Client: The target is a carboxypeptidase regulatory-like domain-containing protein from Burkholderiaceae, possibly just one domain of it: MRLKTVRYSTATALVATLVLTVSGHAFAQSPGLPPVETQGDISFVSGGIGHDEAEALRHDESQWPLSMGFFGPTADYLADVHVRIADSKGNEVMHADSRGPYMLVKLPPGSYTVYARYRTDEQHRAVNVAGNGHERVSFRFNVQ

The starting nanobody, numbered sequentially along its chain, is: EVQLVESGGGLVQAGGSLRLSCVASGITISTDPMAWYRQPPGNERDWVATIIGDKTYYADSVKGRFTVSRDNAKNTLYLQMNSLEPEDTATYYCWDIWRRIWGQGTLVTVSS

Predicted starting complex, target first:
Amino acid sequence: MRLKTVRYSTATALVATLVLTVSGHAFAQSPGLPPVETQGDISFVSGGIGHDEAEALRHDESQWPLSMGFFGPTADYLADVHVRIADSKGNEVMHADSRGPYMLVKLPPGSYTVYARYRTDEQHRAVNVAGNGHERVSFRFNVQ
Amino acid sequence: EVQLVESGGGLVQAGGSLRLSCVASGITISTDPMAWYRQPPGNERDWVATIIGDKTYYADSVKGRFTVSRDNAKNTLYLQMNSLEPEDTATYYCWDIWRRIWGQGTLVTVSS
């Protein structure tokens, strides 16, 4: 039985390993969770290339207001998806590249538009973040 | 315990139809991206169909003949297979893409 492989963008995988400042919240959560990153009031984490990392992200998912998944044409797992989130006024509140098939985002309640691009395929989704709610969004990109 | 259990497979003549079911227990699959795969005898698993929300996607070899759907009240994923051909013979698996969980599979044999 073949395992699903995580696909990376072949177009420029110059991934600089960046030491990021992580909040204390990230280290108090599930073992194996990737480092939590922040941009203004927005916290996010992305990963899921490895089994343990994927389990940690799935285990913690309900603690995050927004979760996103990035999949290819045959239900394969993608990384290097360019994500941008805009508020209801159109202002960008977050911009990050995914580090695996999952991205979890903590953001204030409100209406947002999520833009996700994998190679040349860009999509968007309207998302409404409720106070204590959880929203899950799955993207399928038609690029292998 | 979390399980995906397929059923509805069997022996069918070419041109016939079958409906496969995949019942989830221990999880609710209503918001999960789901897929069907198949493994022909002596071959690797091939992707068949994906459902994400209300959108569906199909491999070229089954487009127009197969339909994926789900019934959230029954926590069940379906694959309706029409106009079956001998090359559709395979063990069919459901796959929860989000959770990375395979079902046990159900065998479909299409005789000419």

Consultant: All structures and binding effects here are model predictions, and experiments might show something different.

Client: The first step is T50K+Y57W, both in the binder's CDR2. How does it fare?

Consultant: It comes out far behind in the prediction. Originally T50 grazes target A75 and Y57 rests against target R140, but the variant has no reliable placement. Lysine may be unwelcome near that positive arginine, though the paired mutations prevent assigning blame.

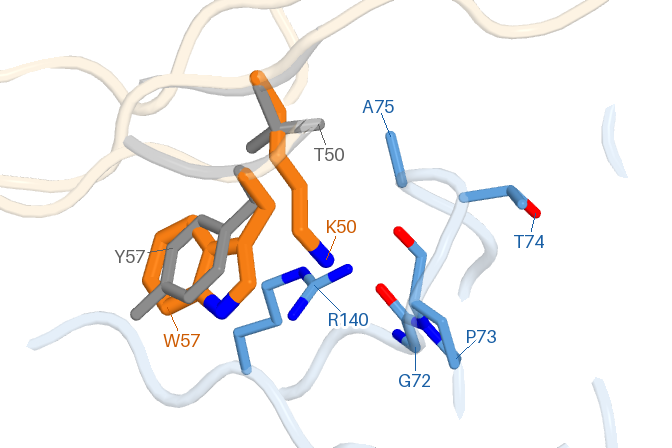
T50K+Y57W laid onto the earlier design's pose near target T74, A75 and R140, with old side chains gray, new ones orange and target residues blue. In every panel, a dashed line is a polar contact in that particular model; some don't hold up in repeat predictions, and the text doesn't count them.

Client: What about Y57W with its neighbor instead, as T56I+Y57W?

Consultant: The modelled interface improves, and this becomes the current lead. Binder position 56 makes no lasting target contact with either side chain. W57 keeps the contact with target R140, and its broader ring may suit arginine's flat, charged end, though neither mutation is isolated. Tryptophan's acceptance here points toward T50K as the earlier problem.

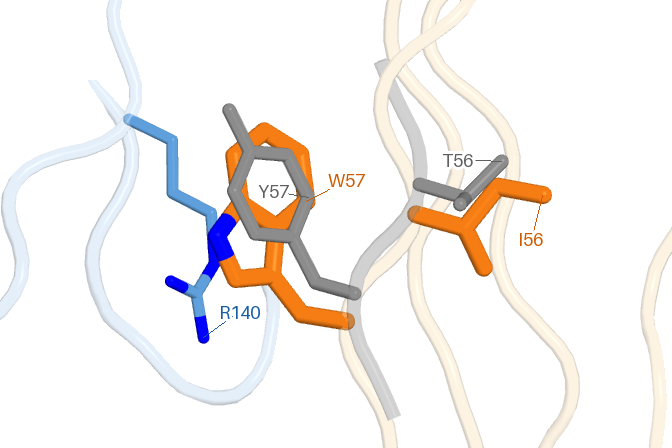
T56I+Y57W, with target R140.

Client: Next is R100K, in CDR3.

Consultant: It scores far below the current lead. Binder R100 hydrogen-bonds to target Y102 and the G48 backbone while lying against A54 and Y77. Lysine keeps most of this and adds a bond to the target's I49 backbone, but loses Y102. That exchange alone doesn't clearly explain so large a drop.

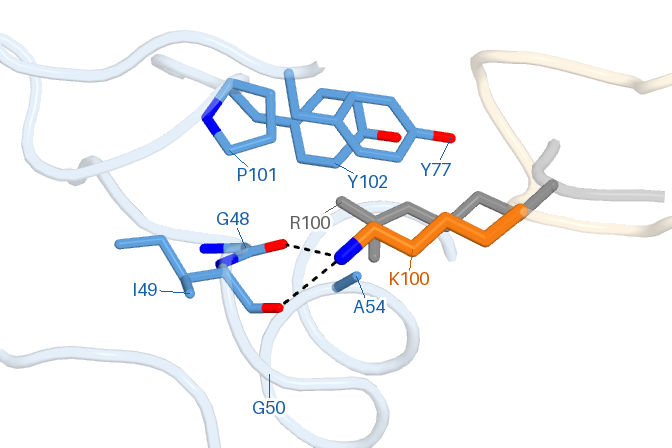
R100K, with target G48, I49, A54, Y77 and Y102.

Client: And with tyrosine restored, as W57Y+R100K?

Consultant: The predicted effect is strongly negative. No dependable pose emerges, so I can't say what replaces the binder's contacts from W57 to target R140, or from R100 to target Y102. Tyrosine does not rescue the lysine variant.

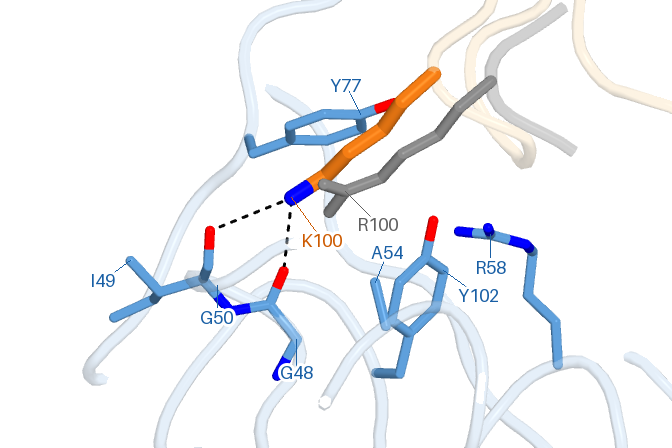
R100K, with target G48, A54, R58, Y77 and Y102.

Client: What does G53D do in CDR2?

Consultant: It comes out ahead in the prediction and joins the current lead. Glycine has no consistent target contact, whereas aspartate forms a salt bridge with target R125. Placing a negative charge beside this arginine is the likely benefit.

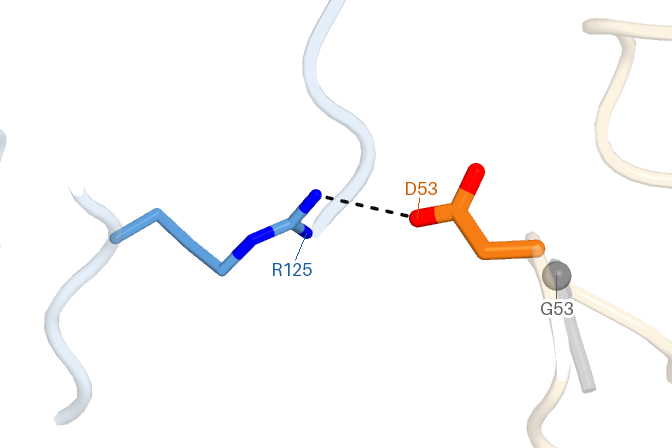
G53D, with target R125.

Client: And next door, I52N?

Consultant: The modelled interface deteriorates sharply. Binder I52 sits against target S138, and asparagine keeps that contact while adding a hydrogen bond to its backbone. Presumably nonpolar coverage matters more here: a polar amide must shed water, and a new bond may not repay that cost.

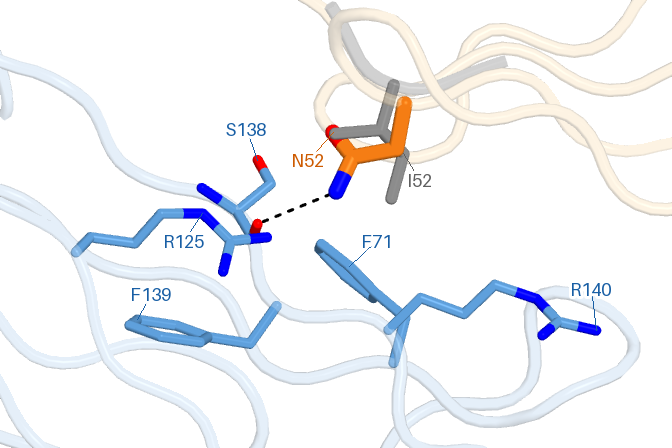
I52N, with target F71, S138 and R140.

Client: How about P33Y+D53W, spanning CDR1 and CDR2?

Consultant: That is predicted to be highly deleterious, with no trustworthy pose. In the current lead, P33 nestles against target F71 and S138, and D53 pairs with target R125. Large rings could crowd the first site and would forfeit the charge pairing at the second.

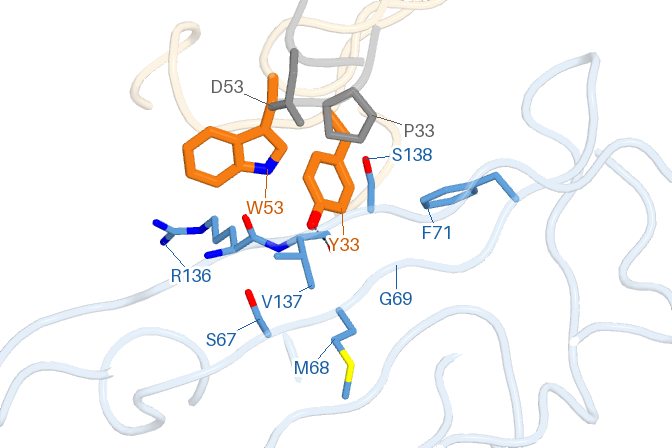
P33Y+D53W, with target F71, R136 and S138.

Client: Then T31K+R100G, in CDR1 and CDR3?

Consultant: It scores above the current lead and replaces it. Binder position 31 only brushes target R136, before and after. G100 gives up arginine's hydrogen bonds and just skims target R58 and Y77, while the backbones of binder W98 and R99 gain hydrogen bonds to R58. Binder P33 loses contact with target S138, and binder I97 no longer presses against target Y77. Removing a long, positive side chain may let R58 approach the loop, although T31K could also contribute.

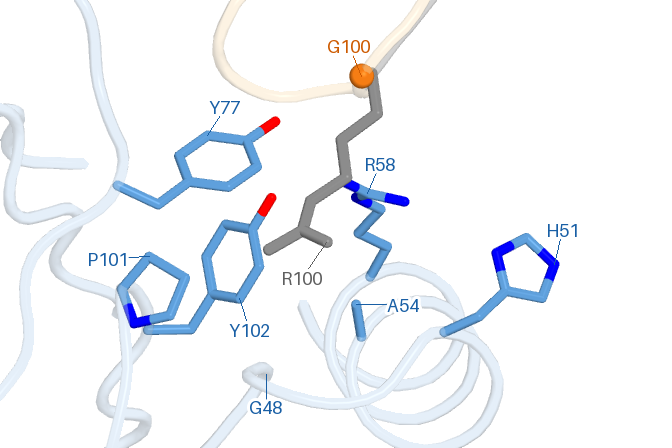
R100G, with target G48, A54, R58, Y77 and Y102.

Client: What happens with W95F, at the base of CDR3?

Consultant: It is predicted to be neutral, so W95 stays. Tryptophan lies against target Y77, while phenylalanine meets target K4 instead. Either ring seems acceptable here.

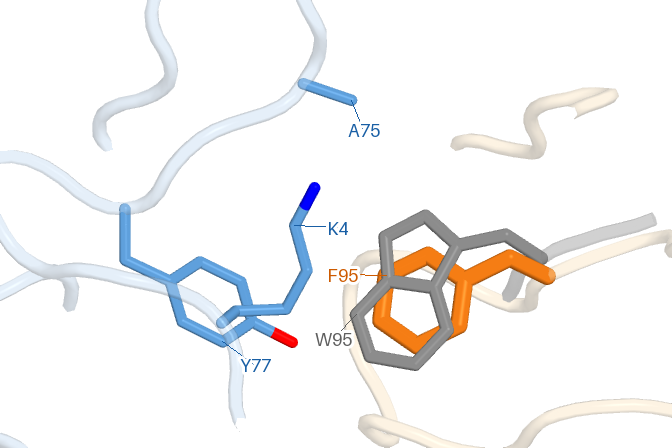
W95F, with target K4, A75 and Y77.

Client: And D53E+G100K?

Consultant: The pair comes out behind in the prediction. Binder E53 forms a salt bridge with target R125, which D53 now scarcely reaches, and K100 leans on target Y77. However, the backbone bonds from binder W98 and R99 to target R58 disappear. Their loss may outweigh the recovered salt bridge.

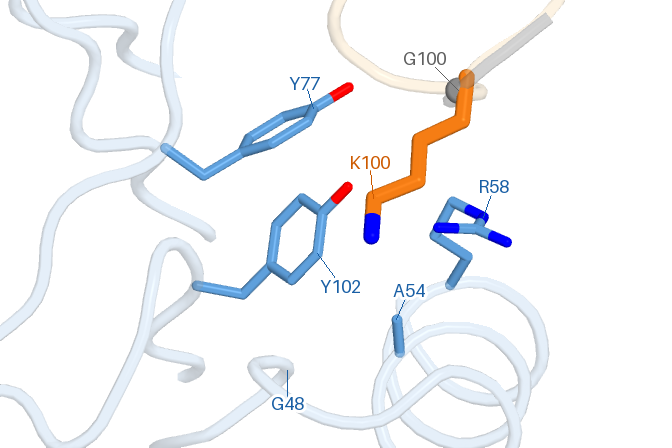
G100K, with target A54, R58, Y77 and Y102.

Client: What about the nonpolar pair P33V+G100L?

Consultant: It scores far below the current lead, and its placement is uncertain. Binder P33's contact with target F71 and G100's light touch on target R58 and Y77 have no readable replacements. Extra bulk or altered loop shape at either site could be responsible.

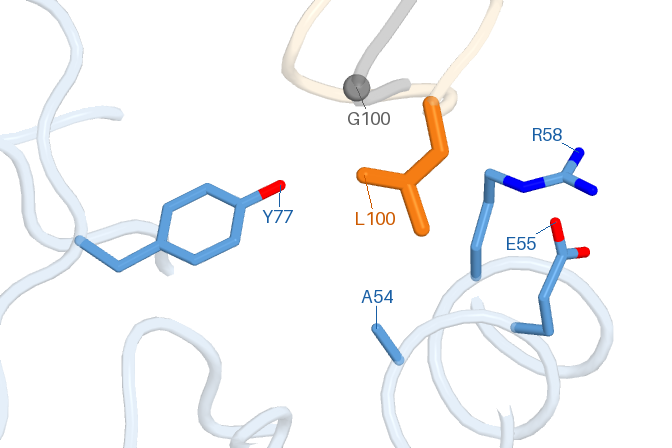
G100L, with target A54, R58 and Y77.

Client: And P33L alone?

Consultant: The predicted effect is strongly negative. Leucine still meets target F71, and binder I97 regains side-chain contact with target Y77, but binder W98 loses its backbone bond to target R58. I infer that proline's compact, rigid ring helps seat the binder in a way that nonpolar contact alone cannot.

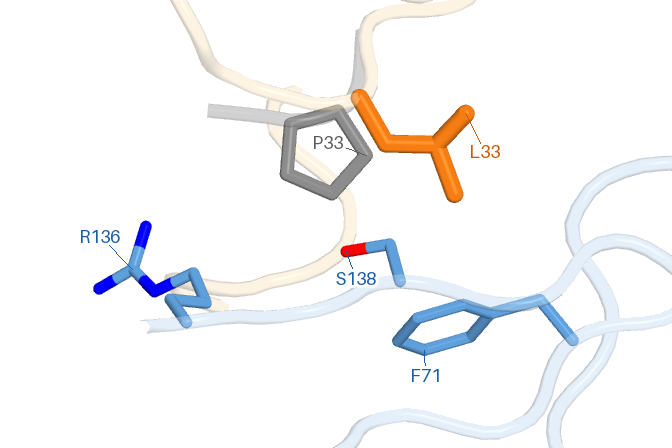
P33L, with target F71, R136 and S138.

Client: How does P33I+G100E compare?

Consultant: The modelled interface deteriorates greatly. Binder I33 contacts target F71 and S138, while E100 goes well beyond glycine, forming salt bridges with target K4 and R58 and a hydrogen bond to Y102. Yet binder W98 and R99 lose their backbone bonds to R58. Attractive charge pairs apparently don't make up for replacing the proline, the glycine or both.

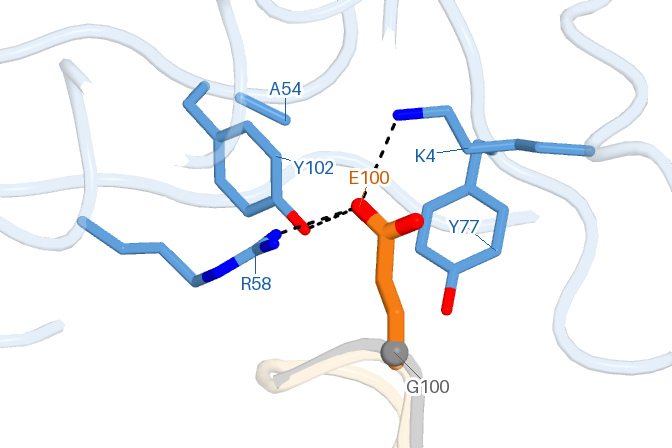
G100E, with target K4, R58, Y77 and Y102.

Client: Next comes D32E+T50D, in CDR1 and CDR2.

Consultant: It scores level with the current lead and isn't kept. Binder E32 preserves the salt bridge to target R136. D50 sits closer against target A75 than threonine does and adds a salt bridge to R140. An acid seems tolerated here, consistent with lysine being repelled, but the extra contacts bring no net predicted gain.

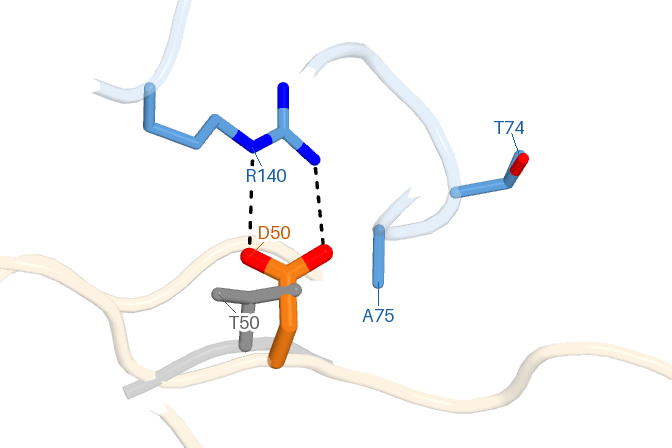
T50D, with target T74, A75 and R140.

Client: What about P33T+W98D?

Consultant: It is predicted to be severely deleterious and yields no credible pose. Binder W98, in CDR3, normally spreads across target S67, M68, G69, F71, Y102 and R136 and hydrogen-bonds to E61. Aspartate cannot cover that surface and might repel E61. Since P33 also changes, W98D can't take all the blame.

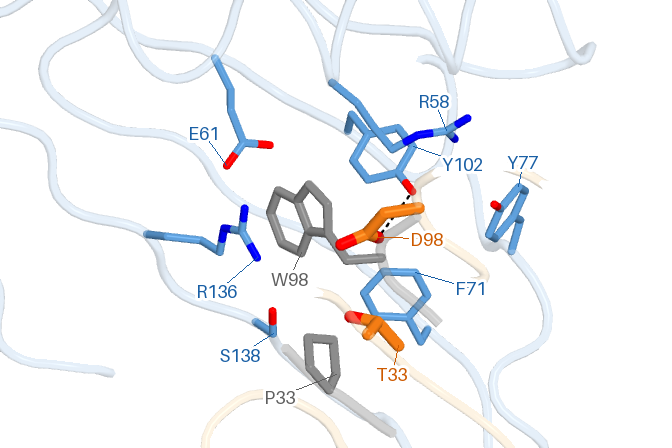
P33T+W98D, with target E61, F71, Y102 and R136.

Client: And T50Q+I97F?

Consultant: This comes out far behind in the prediction. Binder Q50 makes firmer contact with target A75. In CDR3, I97 fits against target F71 and A75, whereas F97 reaches toward target G69, P101 and Y102, its backbone bond switching from Y77 to Y102. Binder W98 loses hydrogen bonds to target R58 and E61, and framework Y37 loses its bond to target T74. The larger ring may displace the loop, though it isn't tested alone.

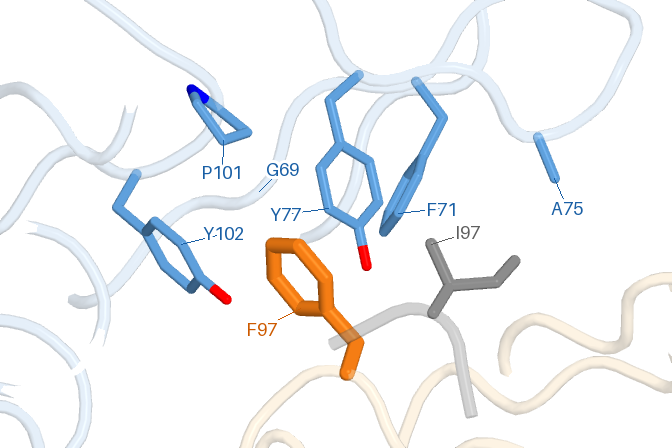
I97F, with target G69, F71, A75, Y77, P101 and Y102.

Client: What does R99N do in CDR3?

Consultant: The predicted effect is negligible, so R99 remains. Both residues bond to target R58 through the binder's backbone, which probably explains why the side chain matters little.

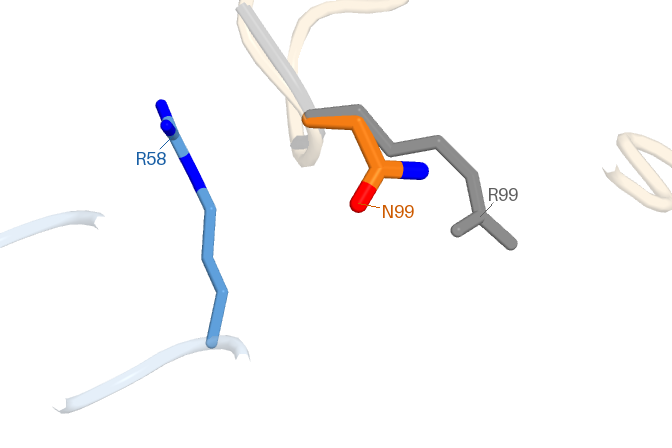
R99N, with target R58.

Client: And A35I, in CDR1?

Consultant: It scores far below the current lead. Alanine only just reaches target A75, while isoleucine presses against both T74 and A75. The branched side chain may crowd this target loop, so more contact need not mean a better fit.

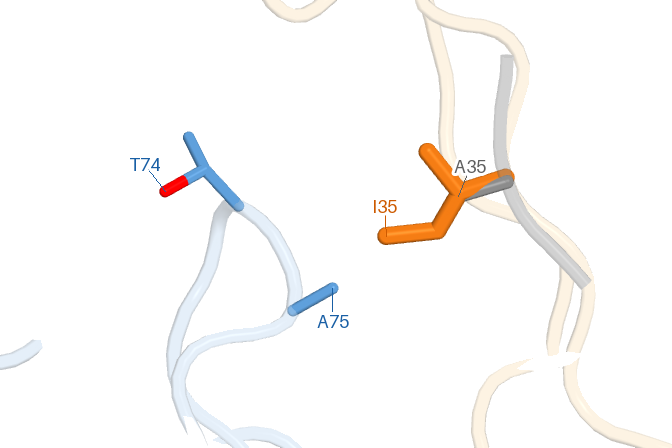
A35I, with target T74 and A75.

Client: Which design is best overall?

Consultant: The one carrying T31K+G53D+T56I+Y57W+R100G, which scores far above the start and has a confidently modelled interface: EVQLVESGGGLVQAGGSLRLSCVASGITISKDPMAWYRQPPGNERDWVATIIDDKIWYADSVKGRFTVSRDNAKNTLYLQMNSLEPEDTATYYCWDIWRGIWGQGTLVTVSS

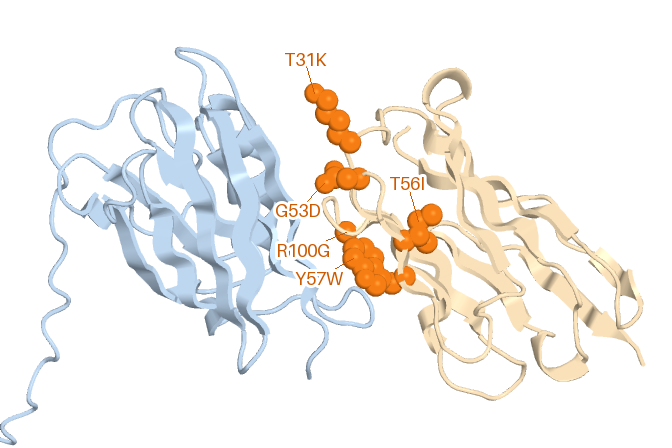
The whole final complex, with the target pale blue, the binder pale orange and side chains that differ from the start as orange spheres.

Client: So what does this target want from a binder?

Consultant: The predictions favor an interface centered on CDR3. Binder W98 supplies a broad ring beside target F71 and Y102 and a hydrogen bond to E61, while I97 fits against target F71 and A75. Glycine at binder position 100 accompanies backbone bonds from positions 98 and 99 to target R58. Position 99 also accepts asparagine, and position 95 takes either aromatic tried.

Around that core, they favor the binder's compact P33 against target F71, nonpolar I52 against target S138 and a small residue at position 35. The target's arginines suit acids at binder positions 32 and 53, facing R136 and R125, and an aromatic at 57, facing R140. Framework Y37 and W47 hold target T74 throughout the leads' lineage from start to finish, though neither is varied. The binder's K31 and I56 have no demonstrated role of their own.

The predictions argue against replacing P33, making position 52 polar or enlarging position 35. With less certainty, because the mutations come in pairs, they also disfavor lysine at 50, a larger residue at 97, losing W98 and restoring a long side chain at 100. Added contacts are a poor trade in these models when the CDR3 backbone loses its hold on target R58.